# Fitting a nanobody to a hydrophobic patch with polar edges

A surface that mixes aliphatic side chains with charged ones poses a double problem: a binder must cover the hydrocarbon while leaving the charges either solvated or paired. Such a site, built largely from helices bearing leucine, isoleucine, glutamate and lysine, lay on the target, a ubiquitin-like domain-containing protein from Paramecium.

Target sequence: MIIYGAFDKKFSNNRINMKPFQVDISPNSTIEELKILITLQFTNLSLEEFDILNSQGIRQREISSVQGLYQERQDVIQIFVANSSNLNAACCNLI

Starting nanobody: DVQLVESGGGLVQPGGSLRLSCAASGDISSITLMGWYRQAPGKQRELVATILNGGATLYADSVKGRFTISRDNAKNTVYLQMNSLRPEDTAVYYCNAMNISYTGNDIDYWGQGTLVTVSS

Backbone model:
């Protein structure tokens, strides 16, 4: 399963070598595993810095299957790398 | 501590095949991936293939369709099957194991390397 990735404009503005990329990954793999593979391709990128968005801009949970990125009527499976949303959800804002 | 022992390197003719092995021992419970890098004379070390605990794989473009990484969990061993070898595959091949985490405290381990020579 070939996934095409691009970096969200706000994410890439302050970073070097954030070019579009491809990942060949099993549909049964998790989004967390996809994130790990992305960190192996890009220097200075770590797991906590980013989220995976689907082609419609919806954040994907790390435990979800990569197969969930597939959408009918699309020629390619596209994802976006975006700034992590976890900073705003740091536990204390909801209690 | 983690120890990695590579084997299977050698001299092979172009178009031939080799299988590399890397056995991991020691405190391996925290390892999240294992894989292979290579370094040719005068070049930087480059990723060849990696396999995650869940089975996800990554290959360098230069080896896709020719090399296959696999894992035997019972032996804590990863393999690199190298087919259709070319002279440009000549390098020292290093086994790598990593603990990649959300804490940013990534730790990596390296074997001593095994030489692969592809020549007539």
């Amino acid at each position: 399963m070939i996934i095409y990735g691009a970096f969200d404009k706000k994410f890439s503005n302050n970073r070097i070598n954030m070019k579009p990329f491809q990942v060949d990954i099993s549909p049964n793999s998790t989004i967390e595993e996809l994130k790990i593979l992305i960190t192996l391709q890009f220097t200075n990128l770590s797991l906590e810095e980013f989220d995976i968005l689907n082609s419609q801009g919806i954040r994907q949970r790390e435990i979800s299957s990569v197969q969930g990125l597939y959408q009918e009527r699309q020629d390619v499976i596209q994802i976006f790398v975006a700034n992590s949303s976890n900073l705003n959800a740091a536990c204390c804002n909801l209690i | 501590d983690v120890q990695l022992v590579e084997s299977g390197g050698g001299l092979v003719q172009p178009g031939g095949s080799l299988r590399l092995s890397c056995a991991a021992s020691g405190d391996i419970s925290s390892i999240t991936l294992m894989g292979w890098y290579r370094q040719a004379p005068g070049k930087q070390r480059e990723l060849v293939a990696t396999i995650l605990n869940g089975g996800a794989t990554l290959y360098a473009d230069s080896v896709k369709g020719r090399f296959t990484i696999s894992r035997d969990n019972a032996k804590n061993t990863v393999y690199l099957q190298m087919n259709s070898l070319r002279p440009e595959d000549t390098a020292v091949y290093y086994c790598n194991a990593m603990n990649i985490s959300y804490t940013g405290n990534d730790i990596d381990y390296w074997g001593q390397g095994t030489l692969v020579t592809v020549s007539s």

Residues are numbered sequentially along each chain, without an antibody numbering scheme. All structures and changes in binding were computed, and none was confirmed by measurement. Each variant was made from the best design so far and compared with it.

## G54->S/L58->F/Y102->W

In the binder's CDR2, the G54 backbone hydrogen-bonded to target E33, and L58 lay against target L40 and Q41. In CDR3, Y102 hydrogen-bonded to target K35 and rested on target L47 and E48. With all three replaced, the predicted direction of binding was steeply downward. No reliable pose emerged to show which substitution was responsible.

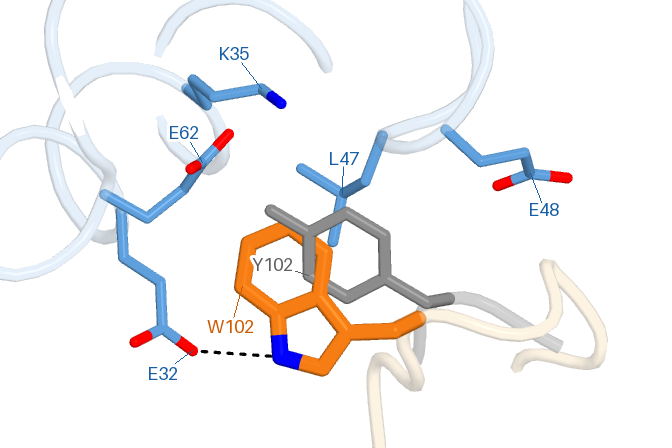
Y102->W near target K35, L47 and E48, with the old side chain gray, the new one orange and target residues blue. Throughout, dashed lines are the polar contacts of just the one model drawn; some don't hold up in repeat predictions, and the text doesn't count them.

## L33->M

Binder L33, in CDR1, leaned on target L40. Following its replacement by methionine, predicted affinity decreased. The new contacts were uncertain, but branched leucine may have fitted this patch better than a more flexible chain.

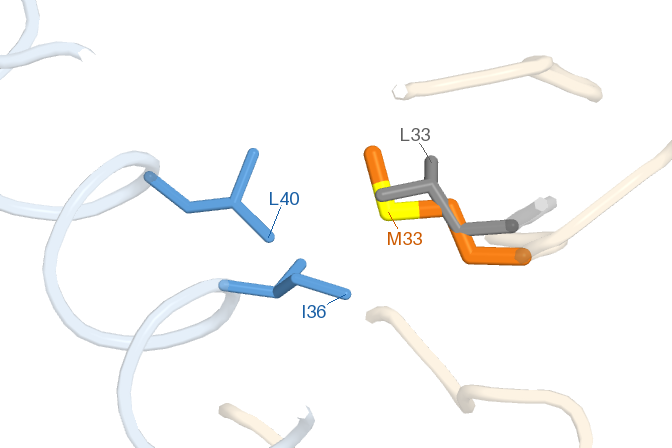
L33->M beside target I36 and L40.

## G54->E/T57->F/S101->I

Binder G54 supplied its backbone hydrogen bond, while T57 grazed target D24 and L37, and S101 grazed target L47. Modelling the substitutions suggested poorer binding. The pose was unresolved, although a carboxylate placed near target E33 could have been repelled.

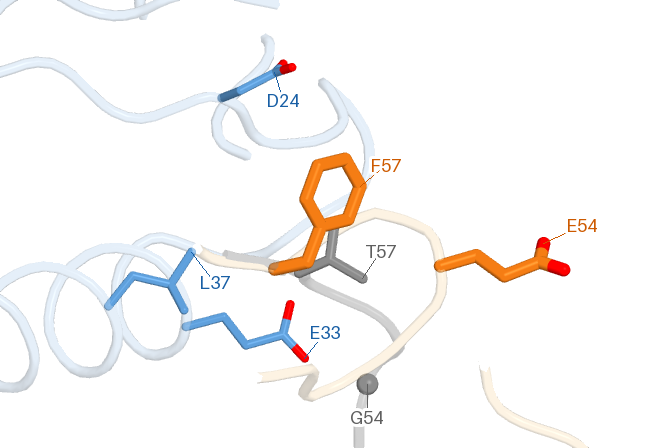
T57->F and G54->E with target D24, E33 and L37.

## L33->E/L58->N/M98->P

All three original binder residues touched target L40, M98 only lightly. Predicted binding after the substitutions was much weaker. No dependable geometry resulted, but exchanging two leucines for polar residues plausibly stripped hydrophobic cover from target L40.

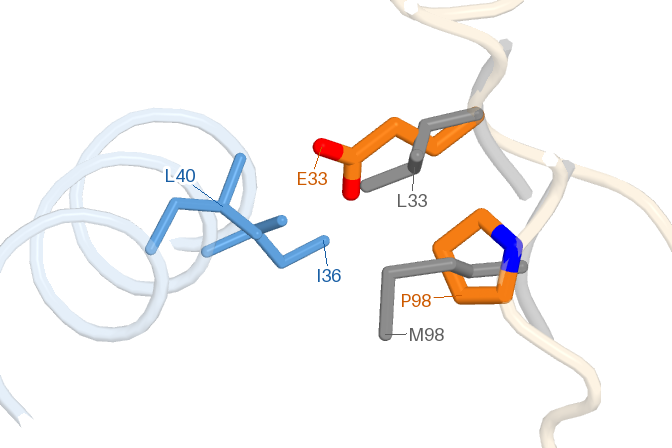
L33->E and M98->P, laid onto the earlier pose, near target I36 and L40.

## L33->F/G54->L/Y102->F

Binder L33 met target L40, while G54 and Y102 hydrogen-bonded to target E33 and K35, respectively. As a result of these substitutions, much predicted affinity was lost. With the pose uncertain, added bulk in CDR1 and CDR2 and the missing tyrosine hydroxyl all remained possible causes.

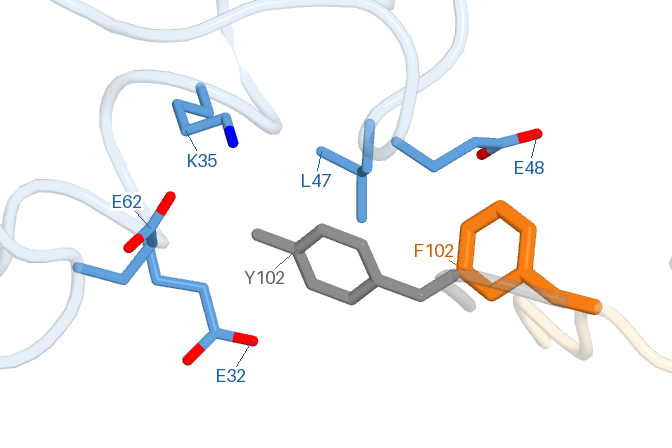
Y102->F, laid onto the earlier pose, near target K35, L47 and E48.

## L33->V/G55->A/L58->Y

Binder L33 and L58 shared target L40, and G55 brushed target E33. For this variant, computed binding moved sharply downward. It could not be placed reliably, though reshaping both leucines at once may have spoiled their fit.

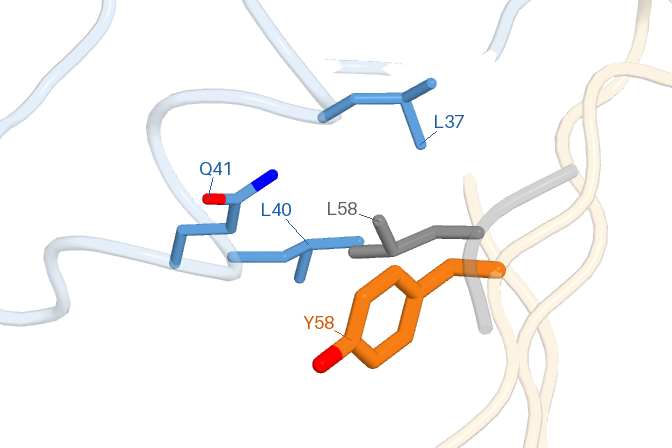
L58->Y with target L37, L40 and Q41.

## L58->Y

Here only binder L58, the neighbour of target L40 and Q41, was changed. Relative to the starting design, still the best so far, predicted affinity decreased. The ring's position was uncertain, but in these surroundings it apparently suited the site less well than leucine.

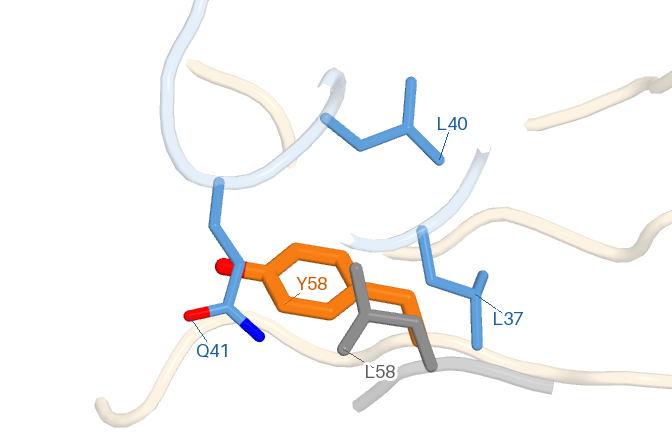
The single substitution L58->Y beside target L37, L40 and Q41.

## L33->A/L52->R/Y102->F

Binder L52 nestled against target E33, I36 and L37, while L33 and Y102 covered target L40 and L47, respectively. The calculation suggested far poorer binding and gave no trustworthy pose. Arginine can pair with glutamate, but here its charge may have been forced against hydrocarbon, and the other substitutions could also have contributed.

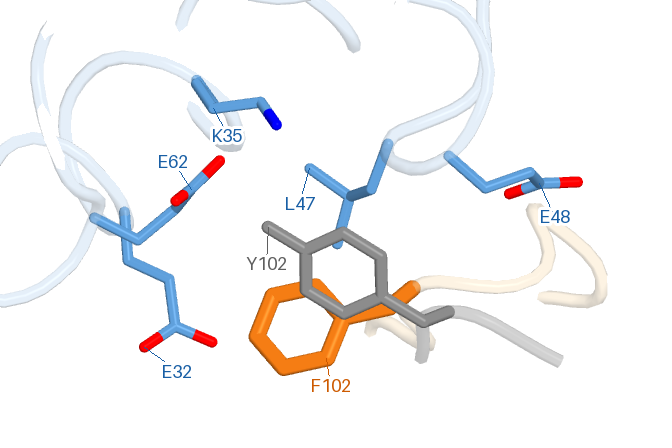
Y102->F, superposed on the earlier pose, with target K35, L47 and E48.

## Y102->L

Binder Y102 offered a hydrogen bond to target K35 and a broad surface to target L47 and E48. Predicted binding after this lone substitution was weaker. The new contacts were unresolved, but the result implied that hydrophobicity alone could not stand in for tyrosine.

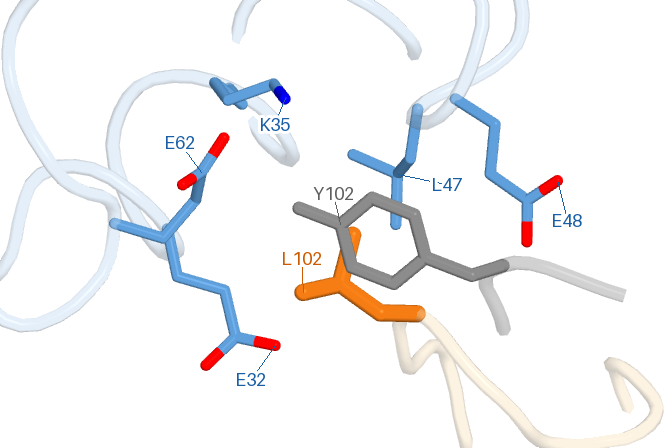
Y102->L among target K35, L47 and E48.

## L58->I/M98->Y/I100->V

Binder L58 and, faintly, M98 touched target L40, while I100 pressed on target L47. With these substitutions, a large amount of predicted affinity was lost. No clear pose explained it, and the two conservative exchanges could not be separated from the added tyrosine.

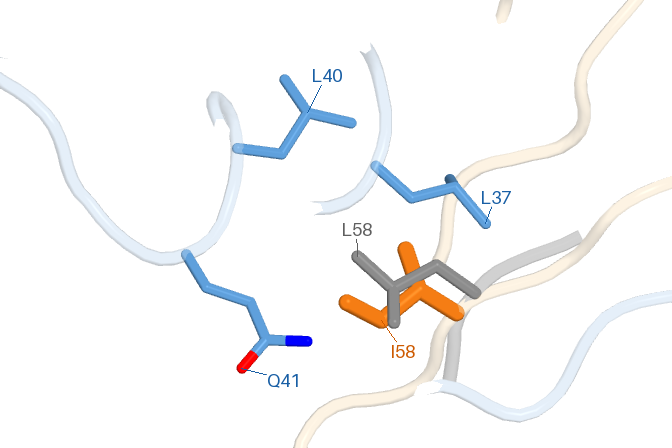
L58->I next to target L37, L40 and Q41.

## G55->Y/S101->Y/Y102->V

Binder G55 and S101 only skimmed target E33 and L47, respectively, whereas Y102 was closely engaged. The predicted trend in binding was strongly downward. Although the geometry was uncertain, new rings elsewhere apparently did not make up for the one removed.

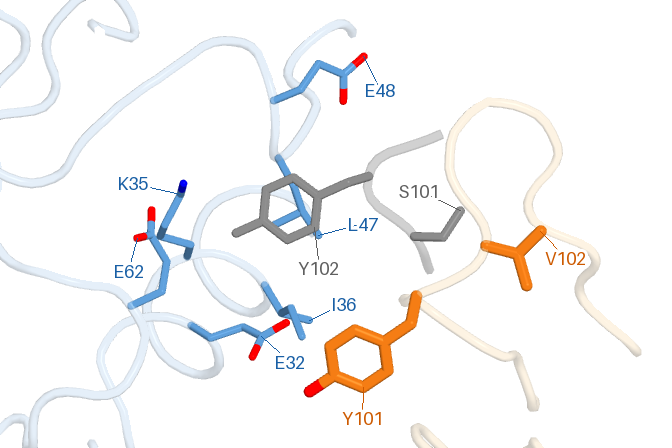
Y102->V and S101->Y, laid onto the earlier pose, near target K35, I36, L47 and E48.

## L33->P/I100->A/Y102->E

Binder L33 covered target L40, and both I100 and Y102 covered target L47. Following their replacement, computed affinity decreased greatly. No pose was dependable, but lost nonpolar surface and a new acid near target E48 were plausible costs.

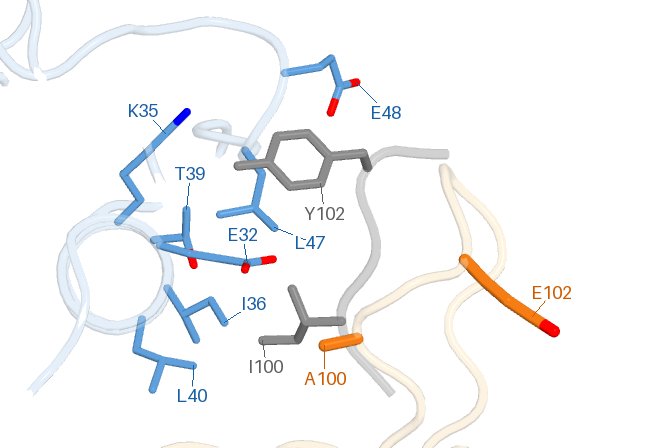
Y102->E and I100->A, superposed on the earlier pose, near target K35, I36, L47 and E48.

## I100->V/S101->K/T103->S

In the binder's CDR3, I100 rested on target L47, S101 brushed it, and T103 had no lasting contact. Modelling suggested better binding, and this variant became the best design so far.

V100 now touched target I36 as well as L47. K101 remained marginal, S103 grazed target S46 and E48, and binder Y102 gained a backbone-to-backbone hydrogen bond with target E48. The loop may have settled more closely against the target, since such a bond requires well-aligned main chains, but no single substitution could be credited.

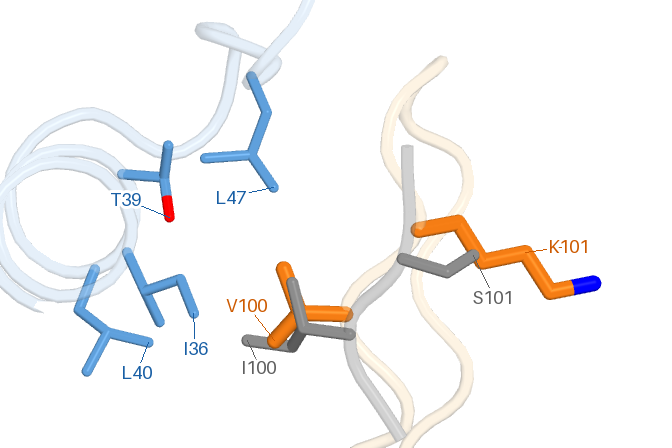
I100->V and S101->K with target I36, T39, L40 and L47.

## G54->L/S103->R/G104->Y

Binder G54 still hydrogen-bonded to target E33, while S103 and G104 lightly touched target S46. Predicted binding after the substitutions was far weaker. The pose was unresolved, but glycine permits backbone angles that other residues resist, so replacing two may have strained the loops.

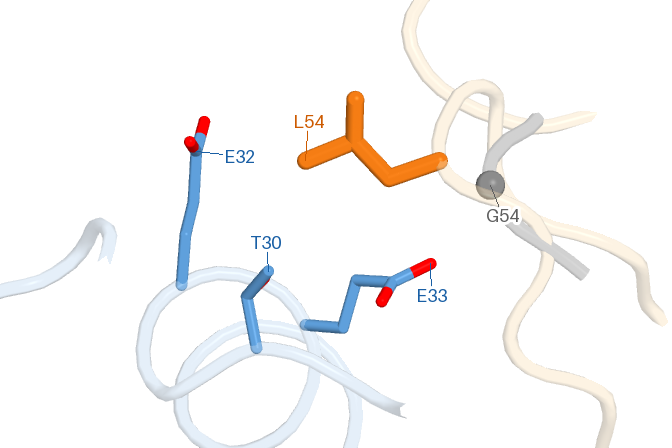
G54->L beside target T30, E32 and E33.

## N99->E

Binder N99 made no persistent contact with the target. As a result of its change to glutamate, predicted affinity was gained, and the substitution was carried forward. E99 made no persistent contact either, and the bond from binder G54 to target E33 disappeared. The contacts did not explain the gain.

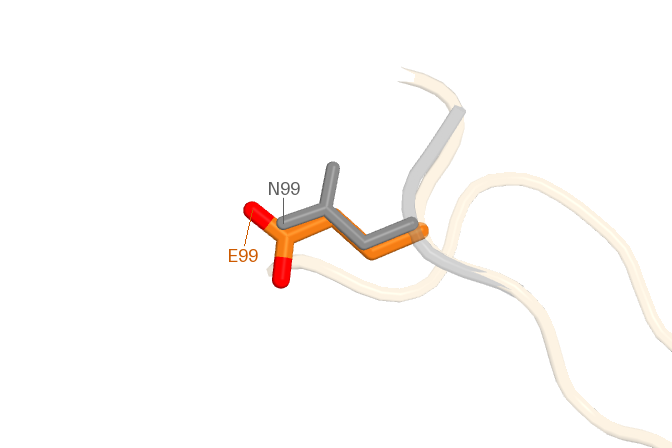
N99->E, with no target residue near enough to be drawn.

## G55->N/L58->Y/M98->R

Binder G55 skimmed target E33, L58 lay against target L40 and Q41, and M98 by now also rested on L40. The predicted direction of binding was upward, and all three substitutions were kept.

N55 only brushed target E33, Y58 leaned on target Q41, and R98 grazed target L40. Binder G54 regained its hydrogen bond, while binder L33 loosened from L40. Because L58->Y alone had been unfavorable, its effect probably depended on the accompanying substitutions or on those already adopted in CDR3.

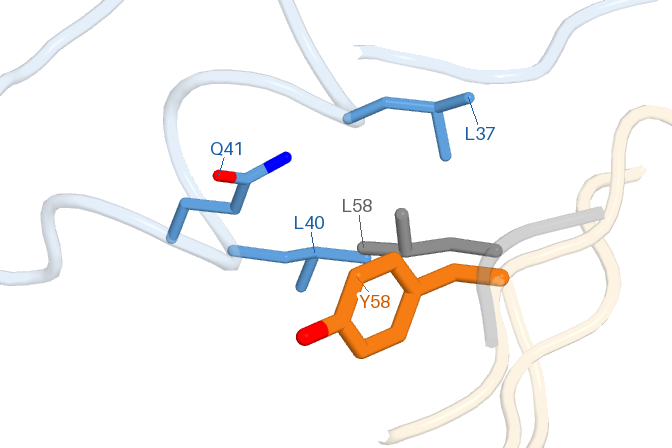
L58->Y alongside target L37, L40 and Q41.

## L33->S/Y102->K/G104->S

Binder L33 now only grazed target I36 and L40, as G104 did target S46. Y102 hydrogen-bonded to target K35 and held target L47 and E48 through both packing and main-chain hydrogen bonds. Against the best design so far, predicted affinity decreased steeply. No reliable pose was found, but lysine lacked the ring and may have been repelled by target K35.

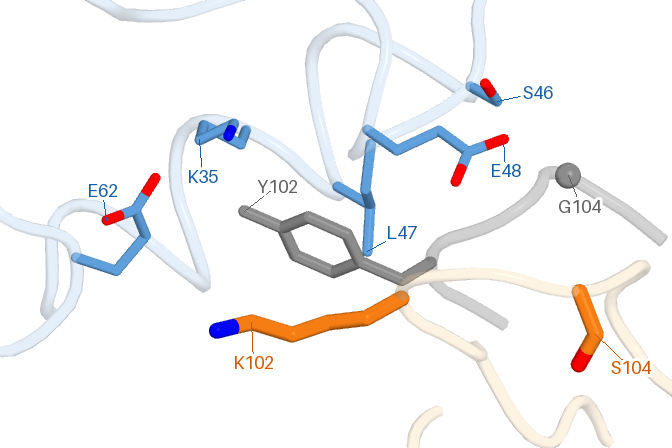
Y102->K and G104->S near target K35, S46, L47 and E48.

## N55->R/A56->I/Y58->H

In the binder's CDR2, N55 brushed target E33, A56 sat against target I25 and E33, and Y58 met target Q41. The calculation suggested better binding, making this the best design so far.

R55 formed a salt bridge with target E33, which also gained a hydrogen bond from binder N53. I56 lay against target S29 and E33, and H58 against target L37 and L40. In exchange, binder T50 ceased to pack against target L40, as did V100 against target L47, and the G54 hydrogen bond was lost. Pairing the carboxylate and covering the leucines with a smaller ring probably outweighed these losses, although the contributions were not isolated.

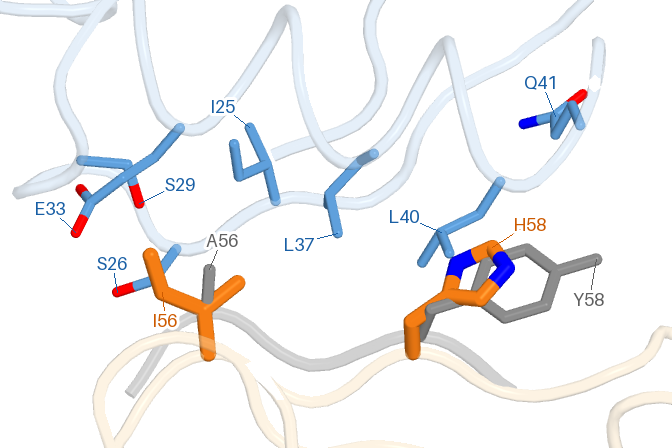
A56->I and Y58->H with target I25, S29, E33, L37, L40 and Q41.

## N53->L/I56->F/Y102->H

Binder N53 hydrogen-bonded to target E33, I56 touched target S29 and E33, and Y102 lay on target L47 and E48. Predicted binding after their replacement was much weaker. The new contacts were uncertain, but leucine offered no side-chain hydrogen bond, and either new ring may have fitted poorly.

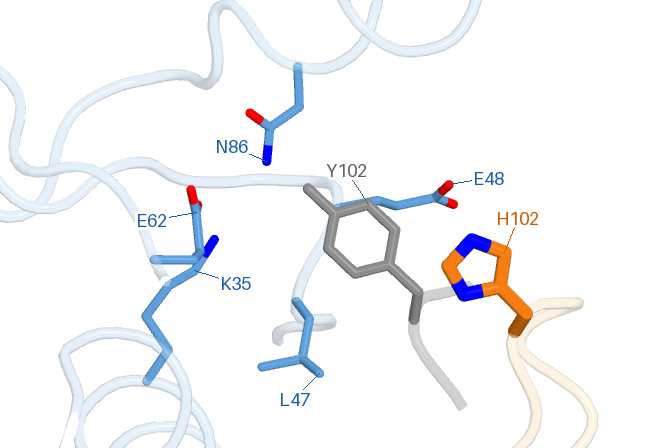
Y102->H, laid onto the earlier pose, near target K35, L47 and E48.

## The resulting design and what the site favored

The best design overall was the one completed by N55->R/A56->I/Y58->H. It differed from the start by G55->R/A56->I/L58->H/M98->R/N99->E/I100->V/S101->K/T103->S and was predicted to bind far better, through a confidently modelled interface.

Final nanobody: DVQLVESGGGLVQPGGSLRLSCAASGDISSITLMGWYRQAPGKQRELVATILNGRITHYADSVKGRFTISRDNAKNTVYLQMNSLRPEDTAVYYCNAREVKYSGNDIDYWGQGTLVTVSS

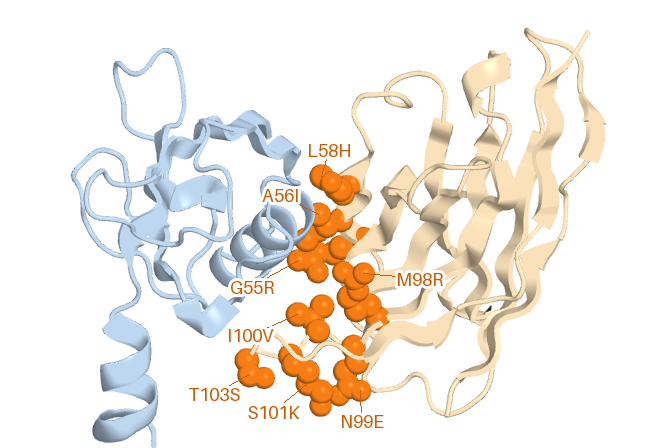
The whole final complex, with the target pale blue, the binder pale orange and side chains that differ from the start as orange spheres.

The predictions favored largely nonpolar cover over target I36, L37 and L40, supplied by binder L33, L52, H58, V100 and the binder's own framework L47. Around target E33, they favored a hydrogen-bonding N53 and a cationic R55, with aliphatic I56 alongside. Over target L47 and E48, they favored tyrosine at binder position 102, whose packing and backbone bond to E48 persisted in the final model although its bond to K35 did not. Glutamate at binder position 99 also helped, for reasons unknown.

The predictions argued against replacing binder Y102, L33 or G54. Every variant that did so fared worse, although only Y102->L and L33->M were tested alone. Binder position 58 appeared to depend on context, so a ring there was best judged together with the surrounding loops.